# A nanobody against molybdopterin synthase, mutation by mutation

Our starting design was a nanobody, modelled with its CDR2 and CDR3 loops lying against the catalytic subunit of molybdopterin synthase from Luteolibacter.

The target sequence: MHIEIHFTFESIQRPAANFPNREIGTELEFQGIVRELENGRALQGLQYEAYEPMARQVLAKHFAELAQIHPCESVIFIHRLGWVPVGEASLYIRVLSAHRGEALSFLAESVNRLKLDVPIWKQVKEP

The starting nanobody: QVQLVESGGGLVQAGGSLRLACIASGRTFSDYNYAWFRQAPGKEREFVAAIYRSLGKTYYGESVKGRFTISRDNAKNTVYLQMNRLKPEDTAVYFCAAPRFSGRRPSDPDAYDFWGQGTQVTVSS

Structure prediction before any mutation:
Amino acid sequence: MHIEIHFTFESIQRPAANFPNREIGTELEFQGIVRELENGRALQGLQYEAYEPMARQVLAKHFAELAQIHPCESVIFIHRLGWVPVGEASLYIRVLSAHRGEALSFLAESVNRLKLDVPIWKQVKEP
Amino acid sequence: QVQLVESGGGLVQAGGSLRLACIASGRTFSDYNYAWFRQAPGKEREFVAAIYRSLGKTYYGESVKGRFTISRDNAKNTVYLQMNRLKPEDTAVYFCAAPRFSGRRPSDPDAYDFWGQGTQVTVSS
């Protein structure tokens, strides 16, 4: 499985549709969007930080393990760091597979594992 | 959910050592990160140490770095805090904690959903 893990301080750009082979039958894309808080007060954004060496290592381990369960061809993971305004993506994941079932399962489990022990941290920050 | 029970506290002379244990029950121990916090009378809860489930990565508060060591034993469902070269300012109630999800800094007490009852450590001068 091809694994790409990126951290950026820039707005997330959708990766080019450059598929590794002609056996790909599914492209699944996911974005985590920063939402406004419900407490009657507008949140303007979230501040993200990461311990990148550990975050890369833990994510790579999770993707490798998930590939043994849900065989997929490729995953691209992008997390934005720094200030991410409400309405903008903090997280992007693209999964490529031959069949949709593997991609759907891989993505769902990837998001669950991200929340367990990956050192990517958010803070509510008032302007 | 998880229940956390601390033990190993007590009275010790300055320069001494203690080892705290936190036994987790009710859930799969290996699925969580764990932390120790402490609270002295009249003070806010202070971050002591944290250990992540993956890779065993550890974090320490500046006041204890180099003196305290956090570790975990998945076979015994136990987190340890080895406290060496104890000082009177280490006197506090020590709490074990675990988050439901990782998403805040390990030093942030608001990151933690499950807390033990605490164990008293008293360091005499």

Numbering runs sequentially along each chain, without an antibody scheme. In CDR2, Y52 lay against target M54, D117 and P119 and hydrogen-bonded to target W121. Binder R53 and S54 met target D117 with a salt bridge and a hydrogen bond, while binder L55 and K57 rested along a target helix. CDR3 made backbone hydrogen bonds to target K115, W121 and K122, and its R105 paired with target E49. Binder Y59, R105 and P106 gathered around target W121.

All the structures and binding outcomes here were computed, and none was checked by experiment. Each variant was built from and compared with the best design so far, which I call the reference.

1. With Y52H/F101Y/S102A/P106S, the nanobody was predicted to bind much more weakly. In the reference, binder Y52 and P106 both touched target W121, while binder F101 and S102 met target K115. The variant could not be placed reliably. Smaller side chains may have left target W121 poorly covered, but no single mutation could be blamed.

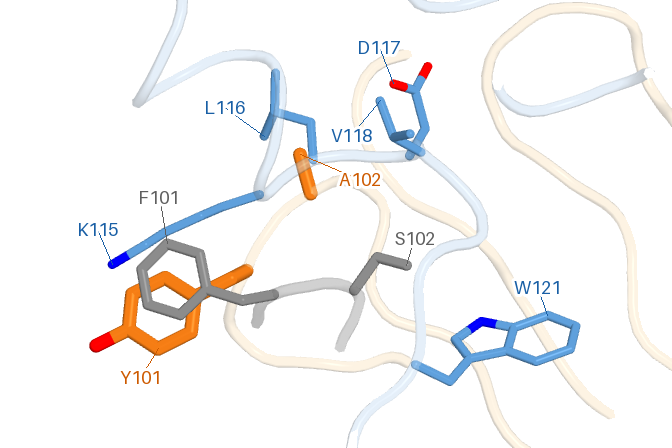
S102A and F101Y, overlaid on the reference pose near target K115, L116 and D117, with old side chains gray, new ones orange and target residues blue. The close-ups each come from a single predicted structure, whose polar contacts are dashed; the text counts only contacts that most of the models share.

2. S54N alone was predicted to bind more weakly. The binder's serine had sat against target V58 and hydrogen-bonded to target D117. Asparagine's position was uncertain, but its longer polar side chain may have been a poor partner for the greasy valine.

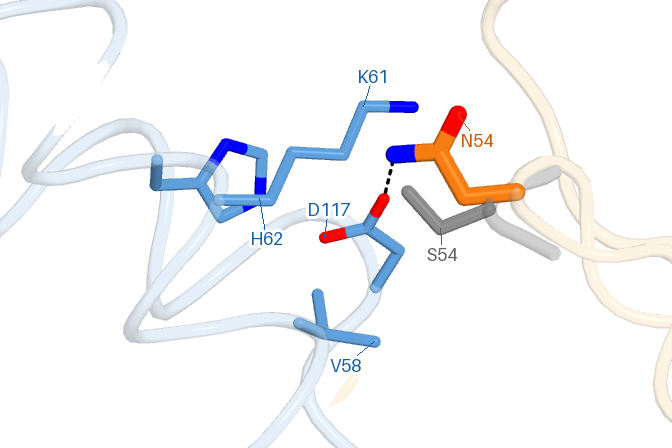
S54N beside target V58, K61, H62 and D117.

3. For R53W/S102E/R104K/P106G, the prediction was much weaker binding. No dependable pose emerged, so we can only reason from the old contacts. Tryptophan could not replace the salt bridge from binder R53 to target D117, and glutamate brought a negative charge near that same aspartate. Glycine also removed the ring that had rested on target W121.

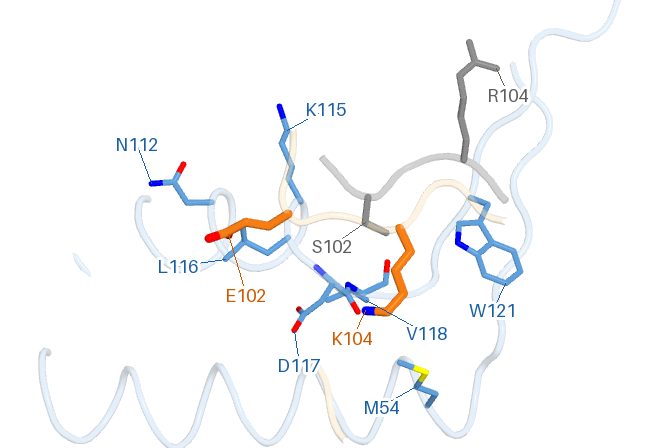
R104K and S102E, overlaid on the reference pose near target K115, D117 and W121.

4. Y52F/S54N/L55G/R105A was predicted to bind far more weakly. These mutations removed the hydroxyl that reached target W121, the leucine on target Q57 and V58, and the charge paired with target E49. They also included S54N, already unfavorable alone. The variant's placement was unresolved, and several losses may have added up.

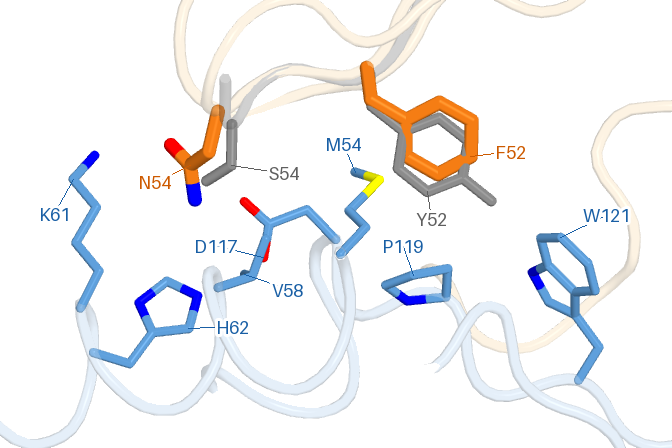
S54N and Y52F, overlaid on the reference pose near target V58, D117, P119 and W121.

5. Y52D/S54I/L55M/F101L gave much weaker predicted binding, and the starting design remained the reference. Without a trustworthy pose, one plausible suspect was aspartate at binder position 52, which exchanged an aromatic ring for a negative charge beside target D117. That could have masked the effects of the hydrophobic mutations near target V58 and K115.

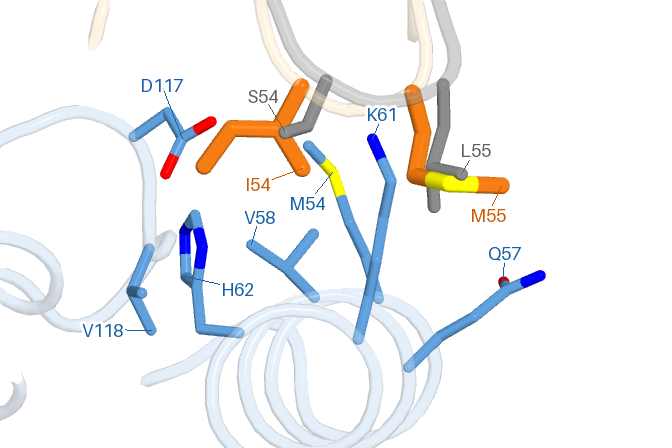
S54I and L55M, overlaid on the reference pose near target Q57, V58, K61 and D117.

6. K57F alone was predicted to bind much more tightly, and it became the reference. The lysine had touched target Y51 and M54; phenylalanine kept both and reached target P119. Binder L55 gained target M54 and K61, although binder Y52 lost target M54. A patch of tyrosine, methionine and proline is largely nonpolar, so it probably suited an aromatic ring better than a flexible, charged chain.

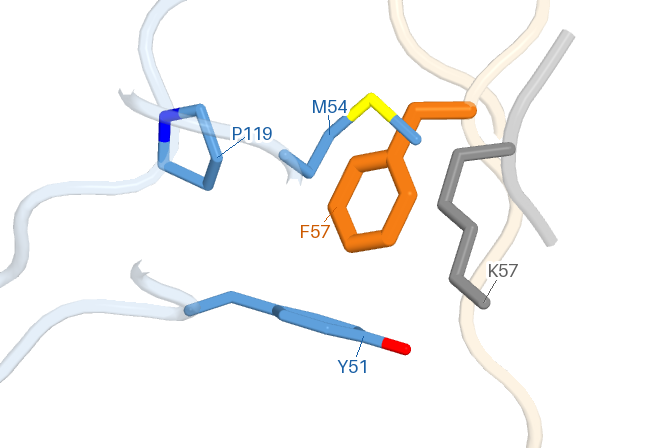
K57F beside target Y51, M54 and P119.

7. With N33D/Y52I/F57R/S102N, predicted binding became much weaker. In the reference, binder N33 and S102 hydrogen-bonded to the target backbone at L116 and V118, and binder Y52 and F57 flanked target P119. The variant had no reliable placement. Removing both rings and returning a charge to the nonpolar patch seemed a likely cost.

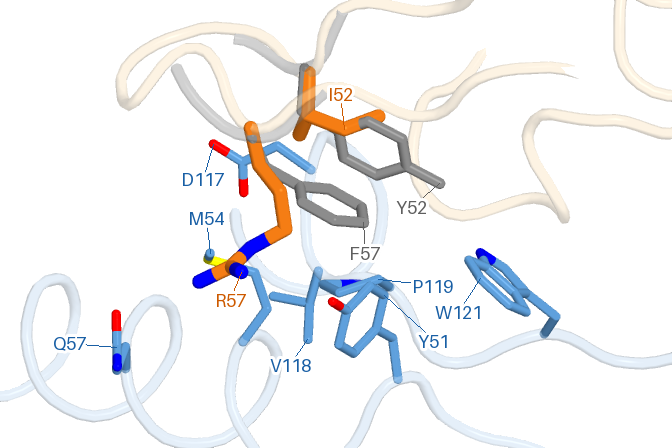
F57R and Y52I, overlaid on the reference pose near target Y51, M54, P119 and W121.

8. The D31R/R53H/S54V/S102R variant was predicted to bind far more weakly. Binder D31 had only grazed target L116, but binder R53 had paired with target D117, a job that mostly neutral histidine does poorly. Arginine may also have been too bulky where binder S102 approached the target backbone. The new contacts were too uncertain to confirm either idea.

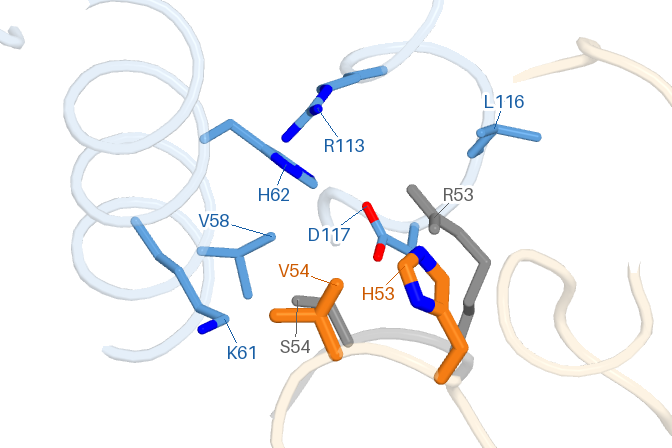
S54V and R53H near target V58, K61, L116 and D117.

9. For F101G/S102A/G103N/R105P, the prediction was much weaker binding. Binder A102 and N103 preserved the backbone hydrogen bonds to target K115 and K122, and binder G101, like the phenylalanine before it, only brushed the target. Binder P105 touched target W121 and Q123 but lost the salt bridge to target E49. That loss, or the effect of glycine and proline on loop shape, could explain the result.

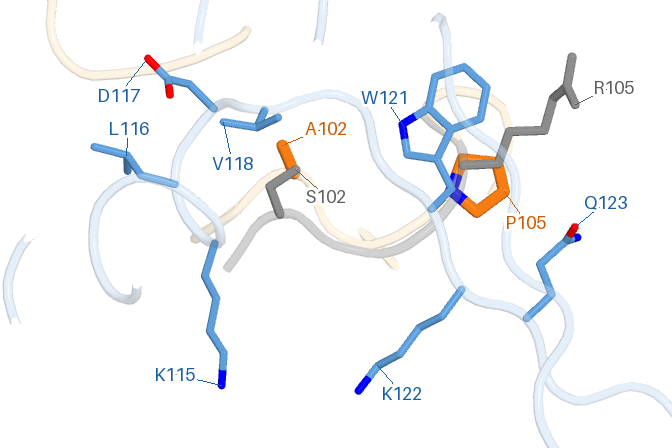
S102A and R105P near target K115, D117, W121 and Q123.

10. With S54I/S102A/G103N/P109L, the nanobody was predicted to bind more tightly, and all four mutations joined K57F in the reference. Where serine had touched only target D117, binder I54 also reached target V58 and K61. Binder A102 added a backbone hydrogen bond to target L116, binder N103 leaned on target K115, and binder L109 made no lasting contact. The extra packing may have outweighed the hydrogen bonds lost from binder positions 33, 52 and 102. Three of these mutations had appeared in variants predicted to bind more weakly, so a group's result need not apply to each member.

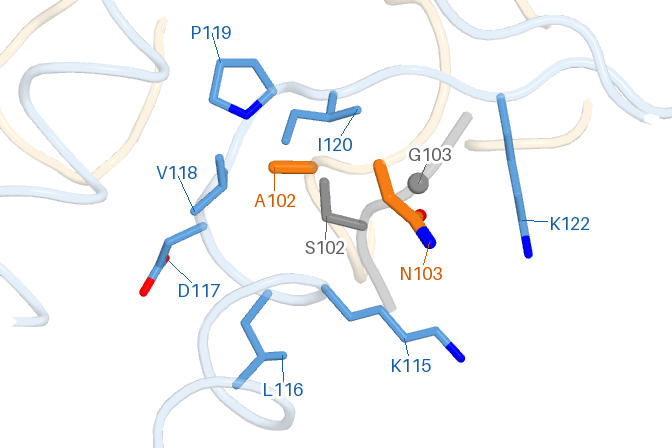
S102A and G103N near target K115, L116, D117 and K122.

11. R53K/F57G/Y59N/F101Y was predicted to bind much more weakly. Binder K53 kept the salt bridge to target D117, and binder Y101 kept the packing on target K115 and L116. Glycine, however, gave up nearly all contact with target Y51, P53, M54 and Q57, and binder N59 lost target W121 and scarcely reached target Y51. The missing CDR2 rings were the likeliest cause.

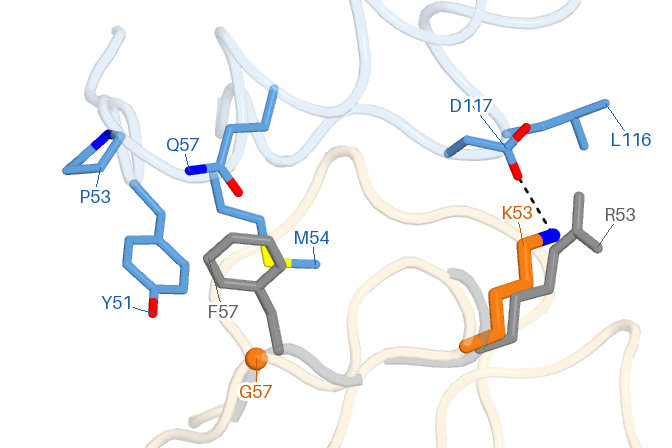
F57G and R53K near target Y51, P53, M54, Q57 and D117.

12. Y52F/F57I/A102N led to far weaker predicted binding. The model settled on no convincing arrangement. Branched isoleucine may have covered target Y51, P53 and M54 less well than a flat ring, or asparagine may have crowded the close approach of binder A102 to the backbone of target K115 and L116.

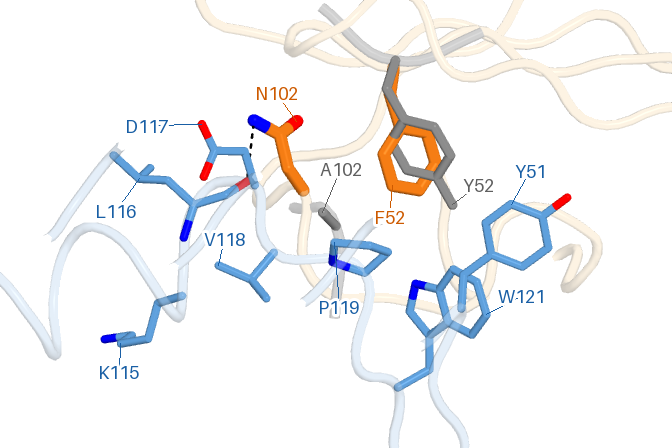
A102N and Y52F near target Y51, K115, L116 and P119.

13. Y52W by itself was predicted to bind much more weakly. Tyrosine had fitted among target Y51, M54 and P119; tryptophan kept only M54 of these and picked up target W121. In CDR3, A102 lost its backbone bond to target L116, and N103 its packing on target K115. The larger ring apparently disturbed the neighboring loop too.

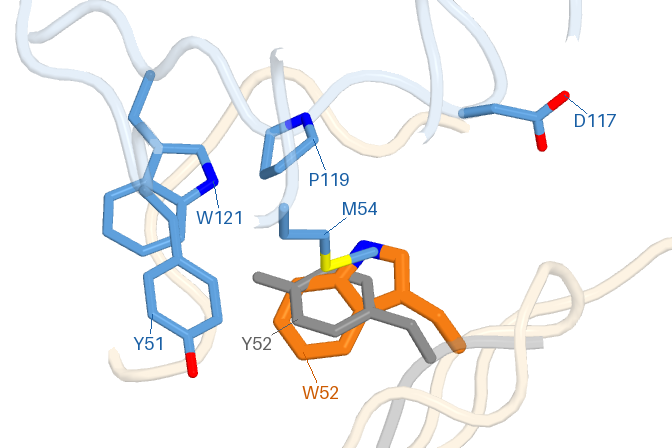
Y52W among target Y51, M54, D117, P119 and W121.

14. The Y59T/R105H/P106Y variant was predicted to bind more weakly. Binder H105 and Y106 still touched target W121, but the salt bridge to target E49 was gone. Threonine made no steady contact where binder Y59 had spanned target Y51 and W121, and binder Y52 and L55 also lost some packing. Contact with that tryptophan from CDR3 seemed insufficient to offset these losses.

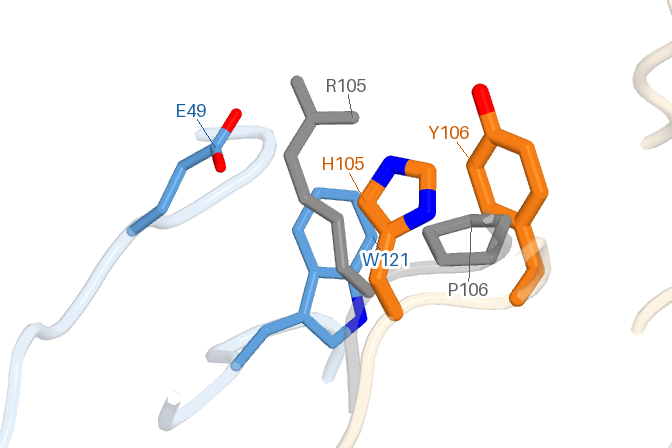
R105H and P106Y beside target E49 and W121.

15. Y52F/P99L/F101R gave tighter predicted binding, and the three mutations were carried forward. Binder F52 kept target Y51 and M54 but lost P119, binder R101 only skimmed target K115 and L116, and binder L99 had no steady contact. Binder R100 now lay on target L116, and binder N103 hydrogen-bonded to the backbone of target K115, while earlier backbone-to-backbone bonds to target K115 and K122 disappeared. These mixed changes did not clearly explain the gain.

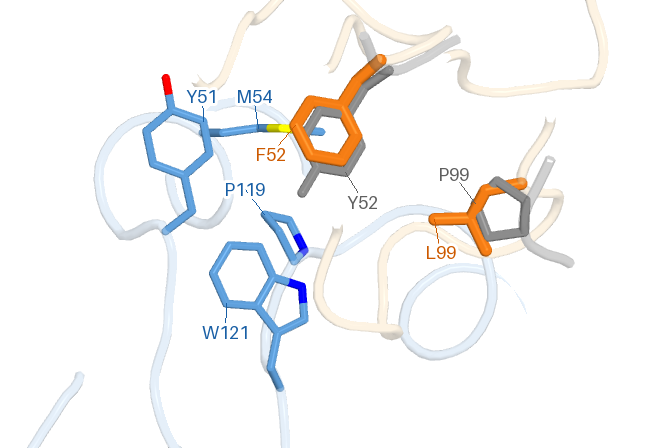
Y52F and P99L, shown with target Y51, M54, P119 and W121.

16. With F52W alone, the nanobody was predicted to bind far more weakly. Phenylalanine had rested against target Y51 and M54, whereas tryptophan merely grazed target P119. Binder F57 lost target Y51 and P53, and binder T58 lost its backbone hydrogen bond to target Y51. As in variant 13, tryptophan seemed too large to fit without displacing its neighbors.

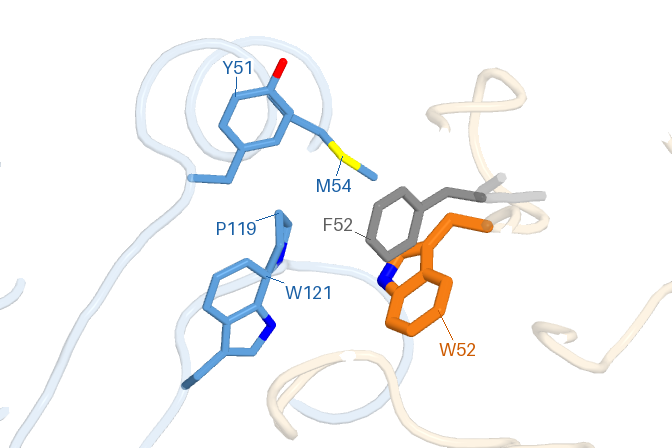
F52W among target Y51, M54, P119 and W121.

17. For L55Y/T58H/Y59W/N103S, much weaker binding was predicted. Binder S103 reproduced the asparagine's contacts with target K115, which pointed toward CDR2 as the likelier problem. There, Y55 lost target V58, H58 lost the hydrogen bond to target Y51, and W59 lost target W121. The larger side chains reached less of the target.

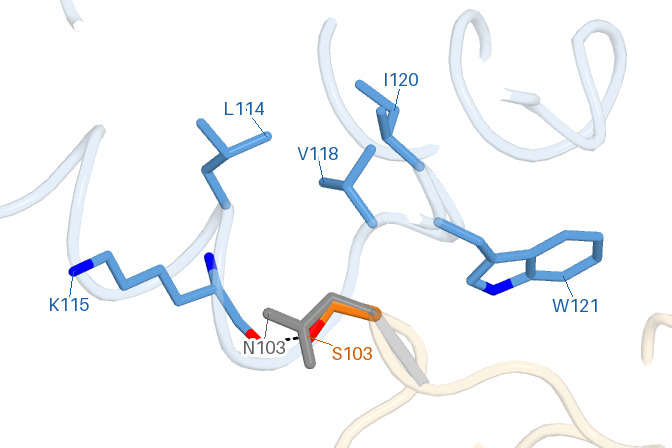
N103S near target L114, K115, V118 and I120.

The best design overall was variant 15, which carried Y52F/S54I/K57F/P99L/F101R/S102A/G103N/P109L. Its interface was modelled with confidence, and it was predicted to bind much more tightly than the starting nanobody.

Its sequence: QVQLVESGGGLVQAGGSLRLACIASGRTFSDYNYAWFRQAPGKEREFVAAIFRILGFTYYGESVKGRFTISRDNAKNTVYLQMNRLKPEDTAVYFCAALRRANRRPSDLDAYDFWGQGTQVTVSS

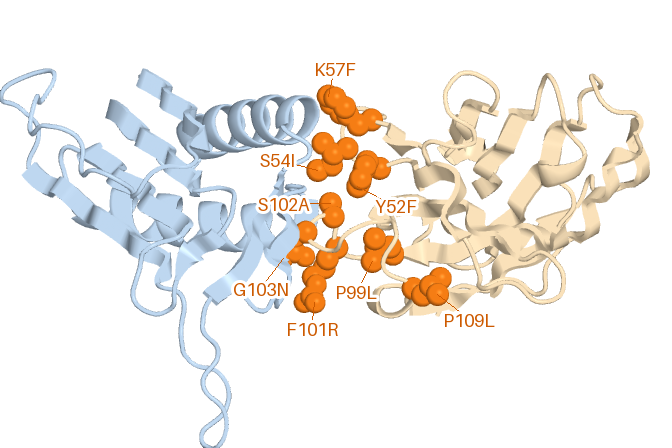
The whole final complex, with the target pale blue, the binder pale orange and the side chains that differ from the start as orange spheres.

So what did this target want from a binder? The predictions most clearly favored phenylalanine at binder position 57, over target Y51, P53 and M54, the only gain isolated by a single mutation. Around it, they favored tyrosine or phenylalanine at binder position 52 and, on evidence from grouped mutations, binder I54 and L55 against target V58 and binder Y59 across target Y51 and W121.

The favored designs also kept positive charges at binder positions 53 and 105, opposite target D117 and E49, a small residue at binder position 102 beside the target backbone, and binder P106 on target W121. The clearest things to avoid in the binder were tryptophan at 52 and asparagine at 54, each predicted to weaken binding by itself. Removing the rings at 57 or 59, giving up either salt bridge, or enlarging residue 102 also went with weaker predicted binding, though always alongside other mutations.